Scientist: The target is an AMP-binding enzyme from Vibrio, possibly just one domain of it. Where does our 82-residue minibinder sit?

Colleague: Against a patch of helices, strand and loops that includes the target's C-terminal tail. All the structures and binding outcomes here are computed predictions, not assay results.

Scientist: The target sequence is: NLFISGGENVHCEEIEAVLNQHPHVQMAIVIPVQDSEFGARPVAVIRSEAEWCQAIGDTWCQGKLEKFKWPIMYCLLPDALLDGGIKVSRAAVKAWLAANQTQFTPL

The starting binder, our first reference, is: NLMSAKERARREAEAARMQRELMAQKAYVREFRREGKRRGLEDEEGYKAELRRLLREYYRMRAELAEAMAELFVDEQRRKAQ

This is the structural model for those sequences.
Amino acid sequence: NLFISGGENVHCEEIEAVLNQHPHVQMAIVIPVQDSEFGARPVAVIRSEAEWCQAIGDTWCQGKLEKFKWPIMYCLLPDALLDGGIKVSRAAVKAWLAANQTQFTPL
Amino acid sequence: NLMSAKERARREAEAARMQRELMAQKAYVREFRREGKRRGLEDEEGYKAELRRLLREYYRMRAELAEAMAELFVDEQRRKAQ
């Protein structure tokens, strides 16, 4: 999954791979979200066994991803999406995030 | 299992309240940061500790809202599949 962010190619899978290297991250799904100023920007929906916040994500991405690829926001994957009777899919996460976009904006 | 109309309405009302509380917390955190920068407090341990506390509460509230909204989302997807 490839998207354009600020005129640059961004592969969701590259960001996901970096996040999945973190010892506390169990699952990472990166979704492009439209931004009026910069086109699409990456948002990460993650399952983590420990606390997670923007600062923890930024610290992890430092030196591993160019800054324009850093997720602008992290959301924890809700249990209800895991228990929906099917495997969590990129499509399901994207639809859920789109339905809740106004509640999940950067600080 | 589909939610009853009564149960769904209750959960929607609860999510709306959660959203209002989350937005209030977000606004407070943003103002706390702005004031700390204005007063030059960003390196003070008391300021940093309180900011960490406020941020943890914000992220907890956001996760709770996300869970409530995901439950409603899954119920809607199940209805469409019927």
């Amino acid at each position: 999954n490839l998207f354009i962010s600020g005129g640059e190619n961004v592969h969701c899978e590259e960001i996901e791979a970096v996040l999945n290297q973190h010892p506390h991250v169990q699952m990472a799904i990166v979704i492009p979200v439209q931004d009026s100023e910069f086109g699409a920007r990456p948002v990460a929906v993650i399952r983590s066994e420990a606390e997670w916040c923007q600062a923890i994500g930024d610290t992890w991405c430092q030196g591993k991803l160019e800054k324009f690829k850093w997720p602008i926001m992290y959301c924890l994957l809700p249990d209800a999406l895991l228990d929906g009777g099917i495997k969590v899919s990129r499509a399901a996460v994207k639809a859920w995030l789109a339905a809740n976009q106004t509640q999940f904006t950067p600080l | 299992n589909l939610m009853s109309a009564k149960e769904r309405a209750r959960r929607e009302a609860e999510a709306a309240r959660m959203q209002r509380e989350l937005m209030a917390q977000k606004a407070y955190v943003r103002e706390f940061r702005r004031e700390g920068k204005r007063r030059g407090l960003e390196d003070e341990e008391g300021y940093k500790a309180e900011l960490r506390r406020l941020l943890r509460e914000y992220y907890r509230m956001r996760a709770e809202l996300a869970e409530a909204m995901a439950e409603l989302f899954v119920d809607e997807q199940r209805r469409k599949a019927q």

Is its Q19L/R62K variant predicted to bind better, worse or the same?

Colleague: Far worse. Binder Gln19 originally rests on target Gln103, while binder Arg62 lies against target Met73 and Phe104 and hydrogen-bonds to the Tyr74 backbone. The variant can't be placed reliably, so its contacts are unknown.

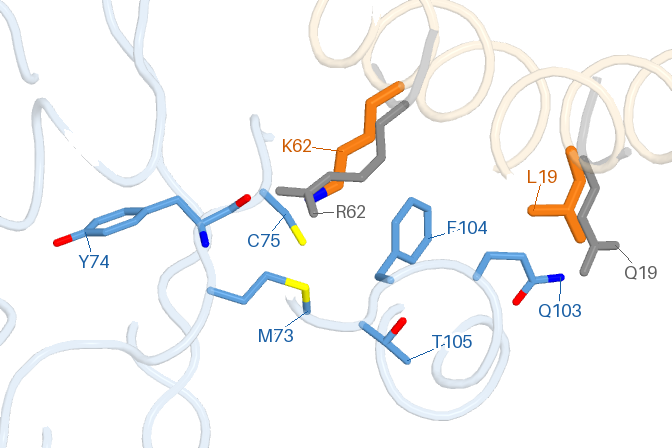
Q19L/R62K overlaid on the earlier pose near target Met73, Tyr74, Gln103 and Phe104, with old side chains gray, new ones orange and target residues blue. These views use one predicted model apiece and draw its polar contacts as dashes; some don't hold up in repeat predictions, and the text doesn't count them.

Scientist: Should I expect M23Q/R62Q to boost binding?

Colleague: Yes, a boost is predicted, making this the reference. Binder Gln23 grazes target Thr102 and Gln103, where methionine had no steady contact, and binder Met69 reaches Gln103 too. Binder Gln62 keeps only target Phe104, so the contacts don't readily explain the gain.

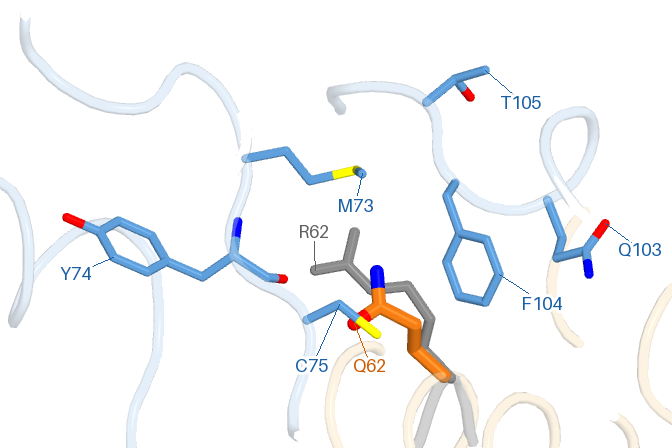
R62Q beside target Met73, Tyr74 and Phe104.

Scientist: Any binding penalty from Y59I/Q62L?

Colleague: Yes, a large predicted one. Binder Leu62 adds target Met73, but binder Ile59 loses the tyrosine's contact with target Cys53. Isoleucine may lack the shape to reach it.

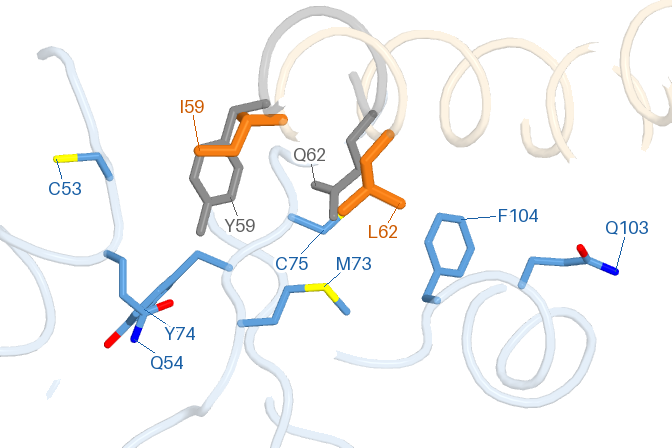
Y59I/Q62L near target Cys53, Met73 and Phe104.

Scientist: Is Y58F/F73I tolerated without loss of affinity?

Colleague: No, predicted affinity falls sharply, and no dependable pose emerges. In the reference, binder Tyr58 meets target Leu107, and binder Phe73 covers a hydrophobic patch around target Trp96. Losing either the hydroxyl at 58 or the ring at 73 could be responsible.

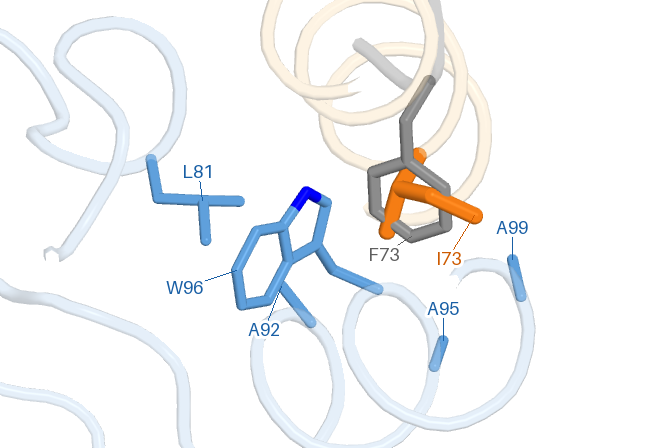
F73I by target Leu81, Ala95 and Trp96.

Scientist: How does Q62R/A70I compare with the reference?

Colleague: Its predicted binding is far worse, with no trustworthy placement. Binder Ala70 nestles among target Pro78, Leu81 and Trp96, where a branched side chain may not fit, though this round also undoes R62Q.

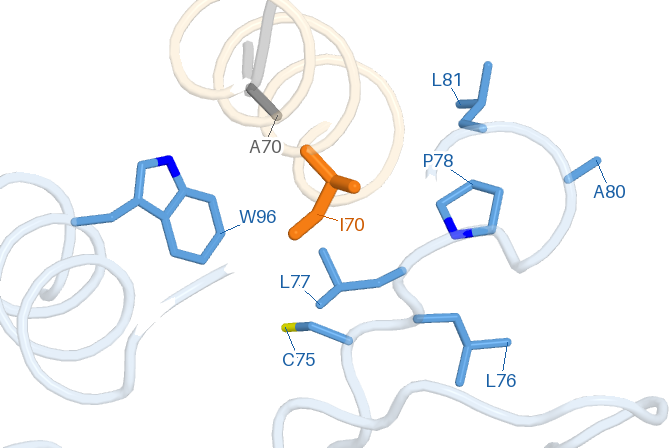
A70I among target Pro78, Leu81 and Trp96.

Scientist: Would L22F/L65F strengthen binding?

Colleague: Yes, that's the prediction, and both mutations carry forward. Binder position 22 still only brushes target Gln103. Binder Phe65 keeps leucine's contact with Gln103 and adds target Phe104, perhaps a favorable meeting of rings. Binder Gln62 also gains a hydrogen bond to the target's Tyr74 backbone.

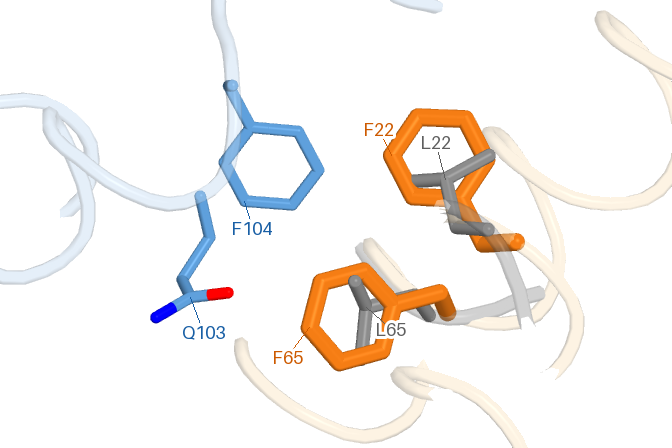
L22F/L65F beside target Gln103 and Phe104.

Scientist: Does F73L/V74P carry a penalty?

Colleague: A heavy one is predicted, and the pose is uncertain. Beforehand, binder Phe73 spans target Ala95, Trp96 and Ala99, and binder Val74 touches target Ala80. Leucine offers less surface, and proline, lacking a backbone NH, may disrupt the binder's second helix.

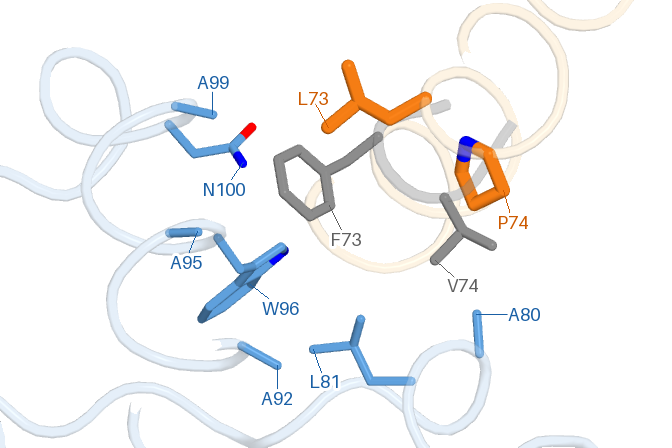
F73L/V74P near target Ala80, Ala95, Trp96 and Ala99.

Scientist: Can the binder take Y59W/A66L without losing affinity?

Colleague: No, modelled affinity drops steeply. Binder Trp59 meets target Tyr74, giving up the tyrosine's Cys53 contact and hydrogen bond to the target's Gln54 backbone. Binder Leu66 trades target Trp96 for Cys75, and binder Gln62 loses its hydrogen bond. Either mutation could be at fault.

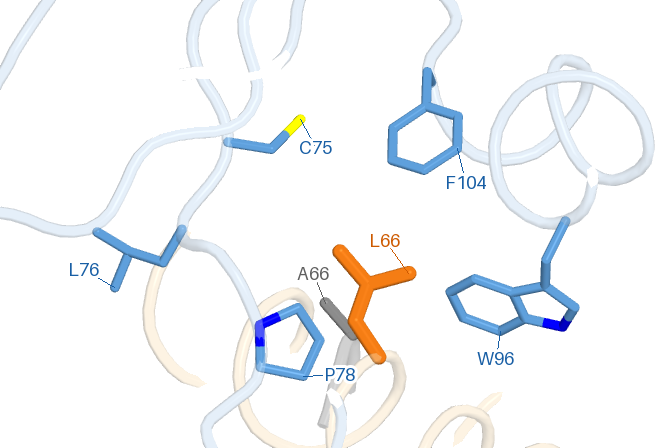
A66L among target Cys75, Trp96 and Phe104.

Scientist: Is R56H/A70F better, worse or the same?

Colleague: Far worse, by prediction. Binder His56 hydrogen-bonds to target Glu51, replacing arginine's salt bridge. Binder Phe70 reaches target Ile86 and Val88 but leaves Pro78, and binder Glu67 loses its bond to the target's Asp79 backbone. The ring may be pushing that stretch away.

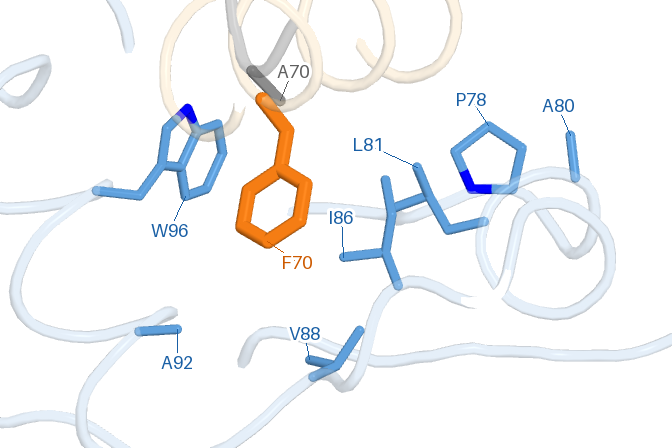
A70F among target Pro78, Leu81, Ile86, Val88 and Trp96.

Scientist: Should I expect a boost from R30I/A63W?

Colleague: No, expect a steep decline, with no reliable pose. Binder Arg30 hydrogen-bonds to the target's Pro106 backbone, which isoleucine's side chain can't do. Binder Ala63 just skims target Leu76, and tryptophan might crowd that spot.

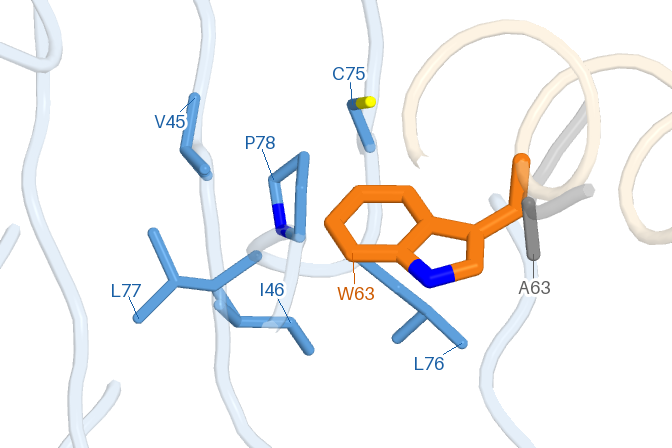
A63W overlaid on the earlier pose near target Cys75, Leu76 and Pro78.

Scientist: Any cost to binding from L55V/Y59D?

Colleague: Yes, a cost is predicted. Binder Val55 sits more firmly on target Leu107 than leucine does, but binder Asp59 hardly reaches target Cys53 and drops the Gln54 hydrogen bond. A short, charged side chain seems a poor substitute for tyrosine.

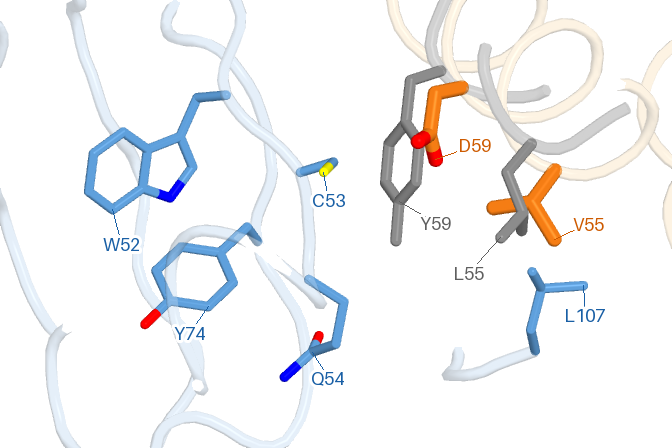
L55V/Y59D near target Cys53, Gln54 and Leu107.

Scientist: Does affinity hold up with R30N/Y59L?

Colleague: No, computed affinity falls. Binder Asn30 loses arginine's bond to target Pro106 and only grazes Leu107. Binder Leu59 swaps target Cys53 and Gln54 for Trp52, Tyr74 and Leu76. The new hydrophobic contacts apparently don't repay the lost hydrogen bonds.

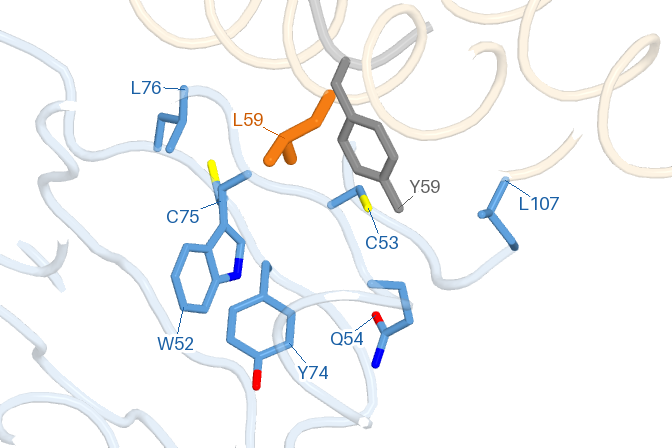
Y59L among target Trp52, Cys53, Tyr74 and Leu76.

Scientist: Where does R33M/A66M stand against the reference?

Colleague: It's predicted to bind better and becomes the reference. Binder Met33 settles against target Leu107, which arginine scarcely reaches. Binder Met66 keeps alanine's partners, target Trp96 and Phe104, whereas Leu66 loses Trp96. Flexible methionine may mould to these hydrophobic surfaces, but neither mutation can take sole credit.

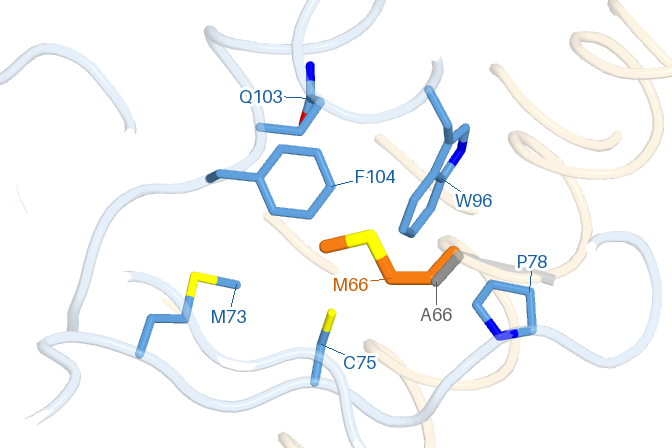
A66M beside target Trp96 and Phe104.

Scientist: Is Q23L/Y58F likely to improve binding?

Colleague: No, expect a large decline. Binder position 23 still skims target Gln103, and binder Phe58 keeps target Leu107, so the direct contacts don't explain it. Elsewhere, binder Lys26 leaves Leu107 and binder Gln62 loses its hydrogen bond.

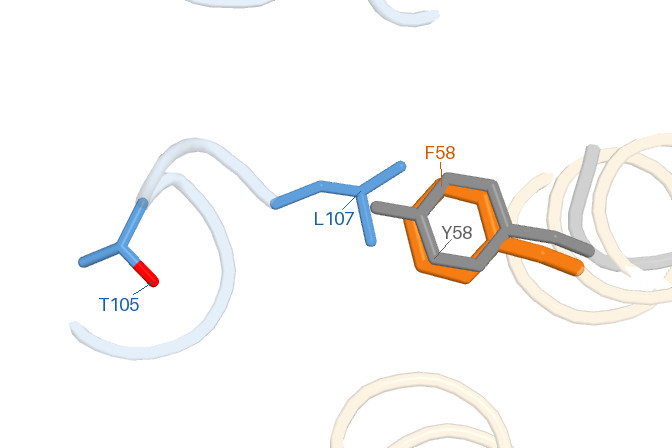
Y58F near target Thr105 and Leu107.

Scientist: Any penalty from R56K/Y58F?

Colleague: Yes, a large one is predicted. Binder Lys56, though still positive, loses the salt bridge to target Glu51, perhaps for lack of arginine's reach. Binder Phe58 stays on target Leu107, but binder Tyr59 lets go of target Cys53 and Gln54.

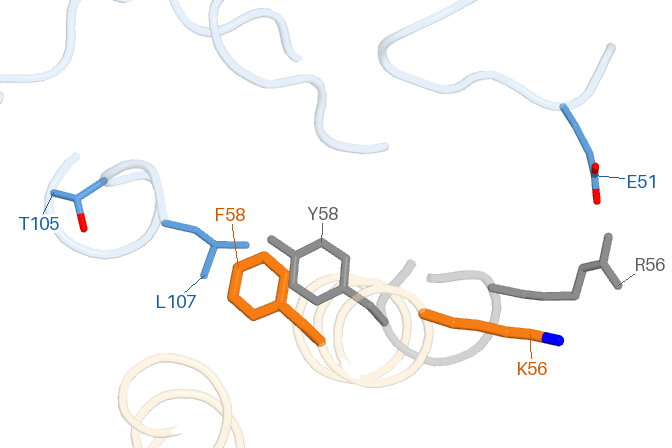
R56K/Y58F near target Glu51, Thr105 and Leu107.

Scientist: Is L55A/F73L tolerated?

Colleague: No, predicted affinity is much lower. Binder position 55 remains at the fringe of target Leu107. Binder Leu73 keeps target Trp96 but loses Ala95 and Ala99, suggesting that the broader ring covers this helix better.

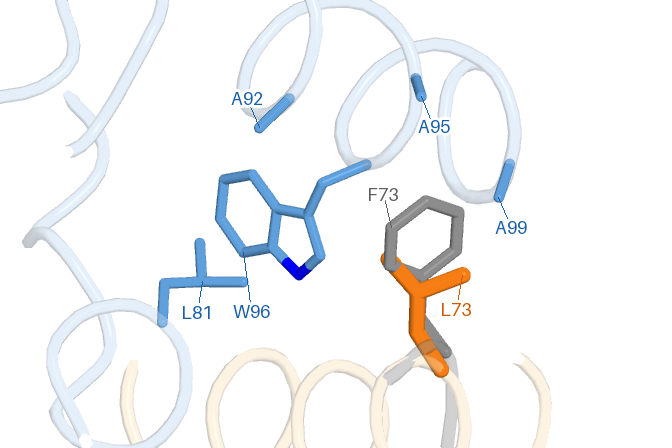
F73L by target Ala95, Trp96 and Ala99.

Scientist: Which design comes out best over all the rounds?

Colleague: The one carrying M23Q/R62Q, L22F/L65F and R33M/A66M. It's predicted to bind far better than the start, with a confidently modelled interface: NLMSAKERARREAEAARMQREFQAQKAYVREFMREGKRRGLEDEEGYKAELRRLLREYYRMQAEFMEAMAELFVDEQRRKAQ

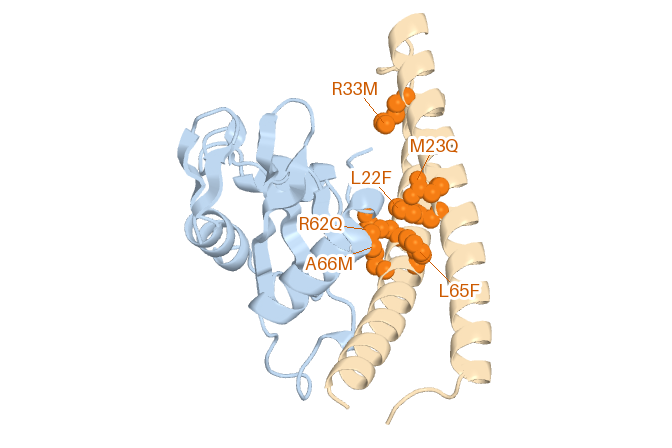
The final complex, with the target pale blue, the binder pale orange and side chains that differ from the start as orange spheres.

Scientist: So what does this target want from a binder?

Colleague: The mutations come in pairs, so single-position preferences are inferences. The predictions favor a hydrophobic face on the binder's second helix: Phe65 against target Gln103, flexible Met66 on target Trp96 and Phe104, and small Ala70 and aromatic Phe73 around that same tryptophan. Binder Met33 and Tyr58 help enclose target Leu107.

They also favor polar anchors: binder Lys26 and Arg30 bonding to the target's tail, binder Arg56 pairing with target Glu51, and binder Tyr59 and Gln62 bonding to the target's backbone. In the binder, they argue against bulk at 63 or 70, aliphatic residues at 73, proline at 74, removing Tyr58's hydroxyl, and replacing Arg30, Arg56 or Tyr59.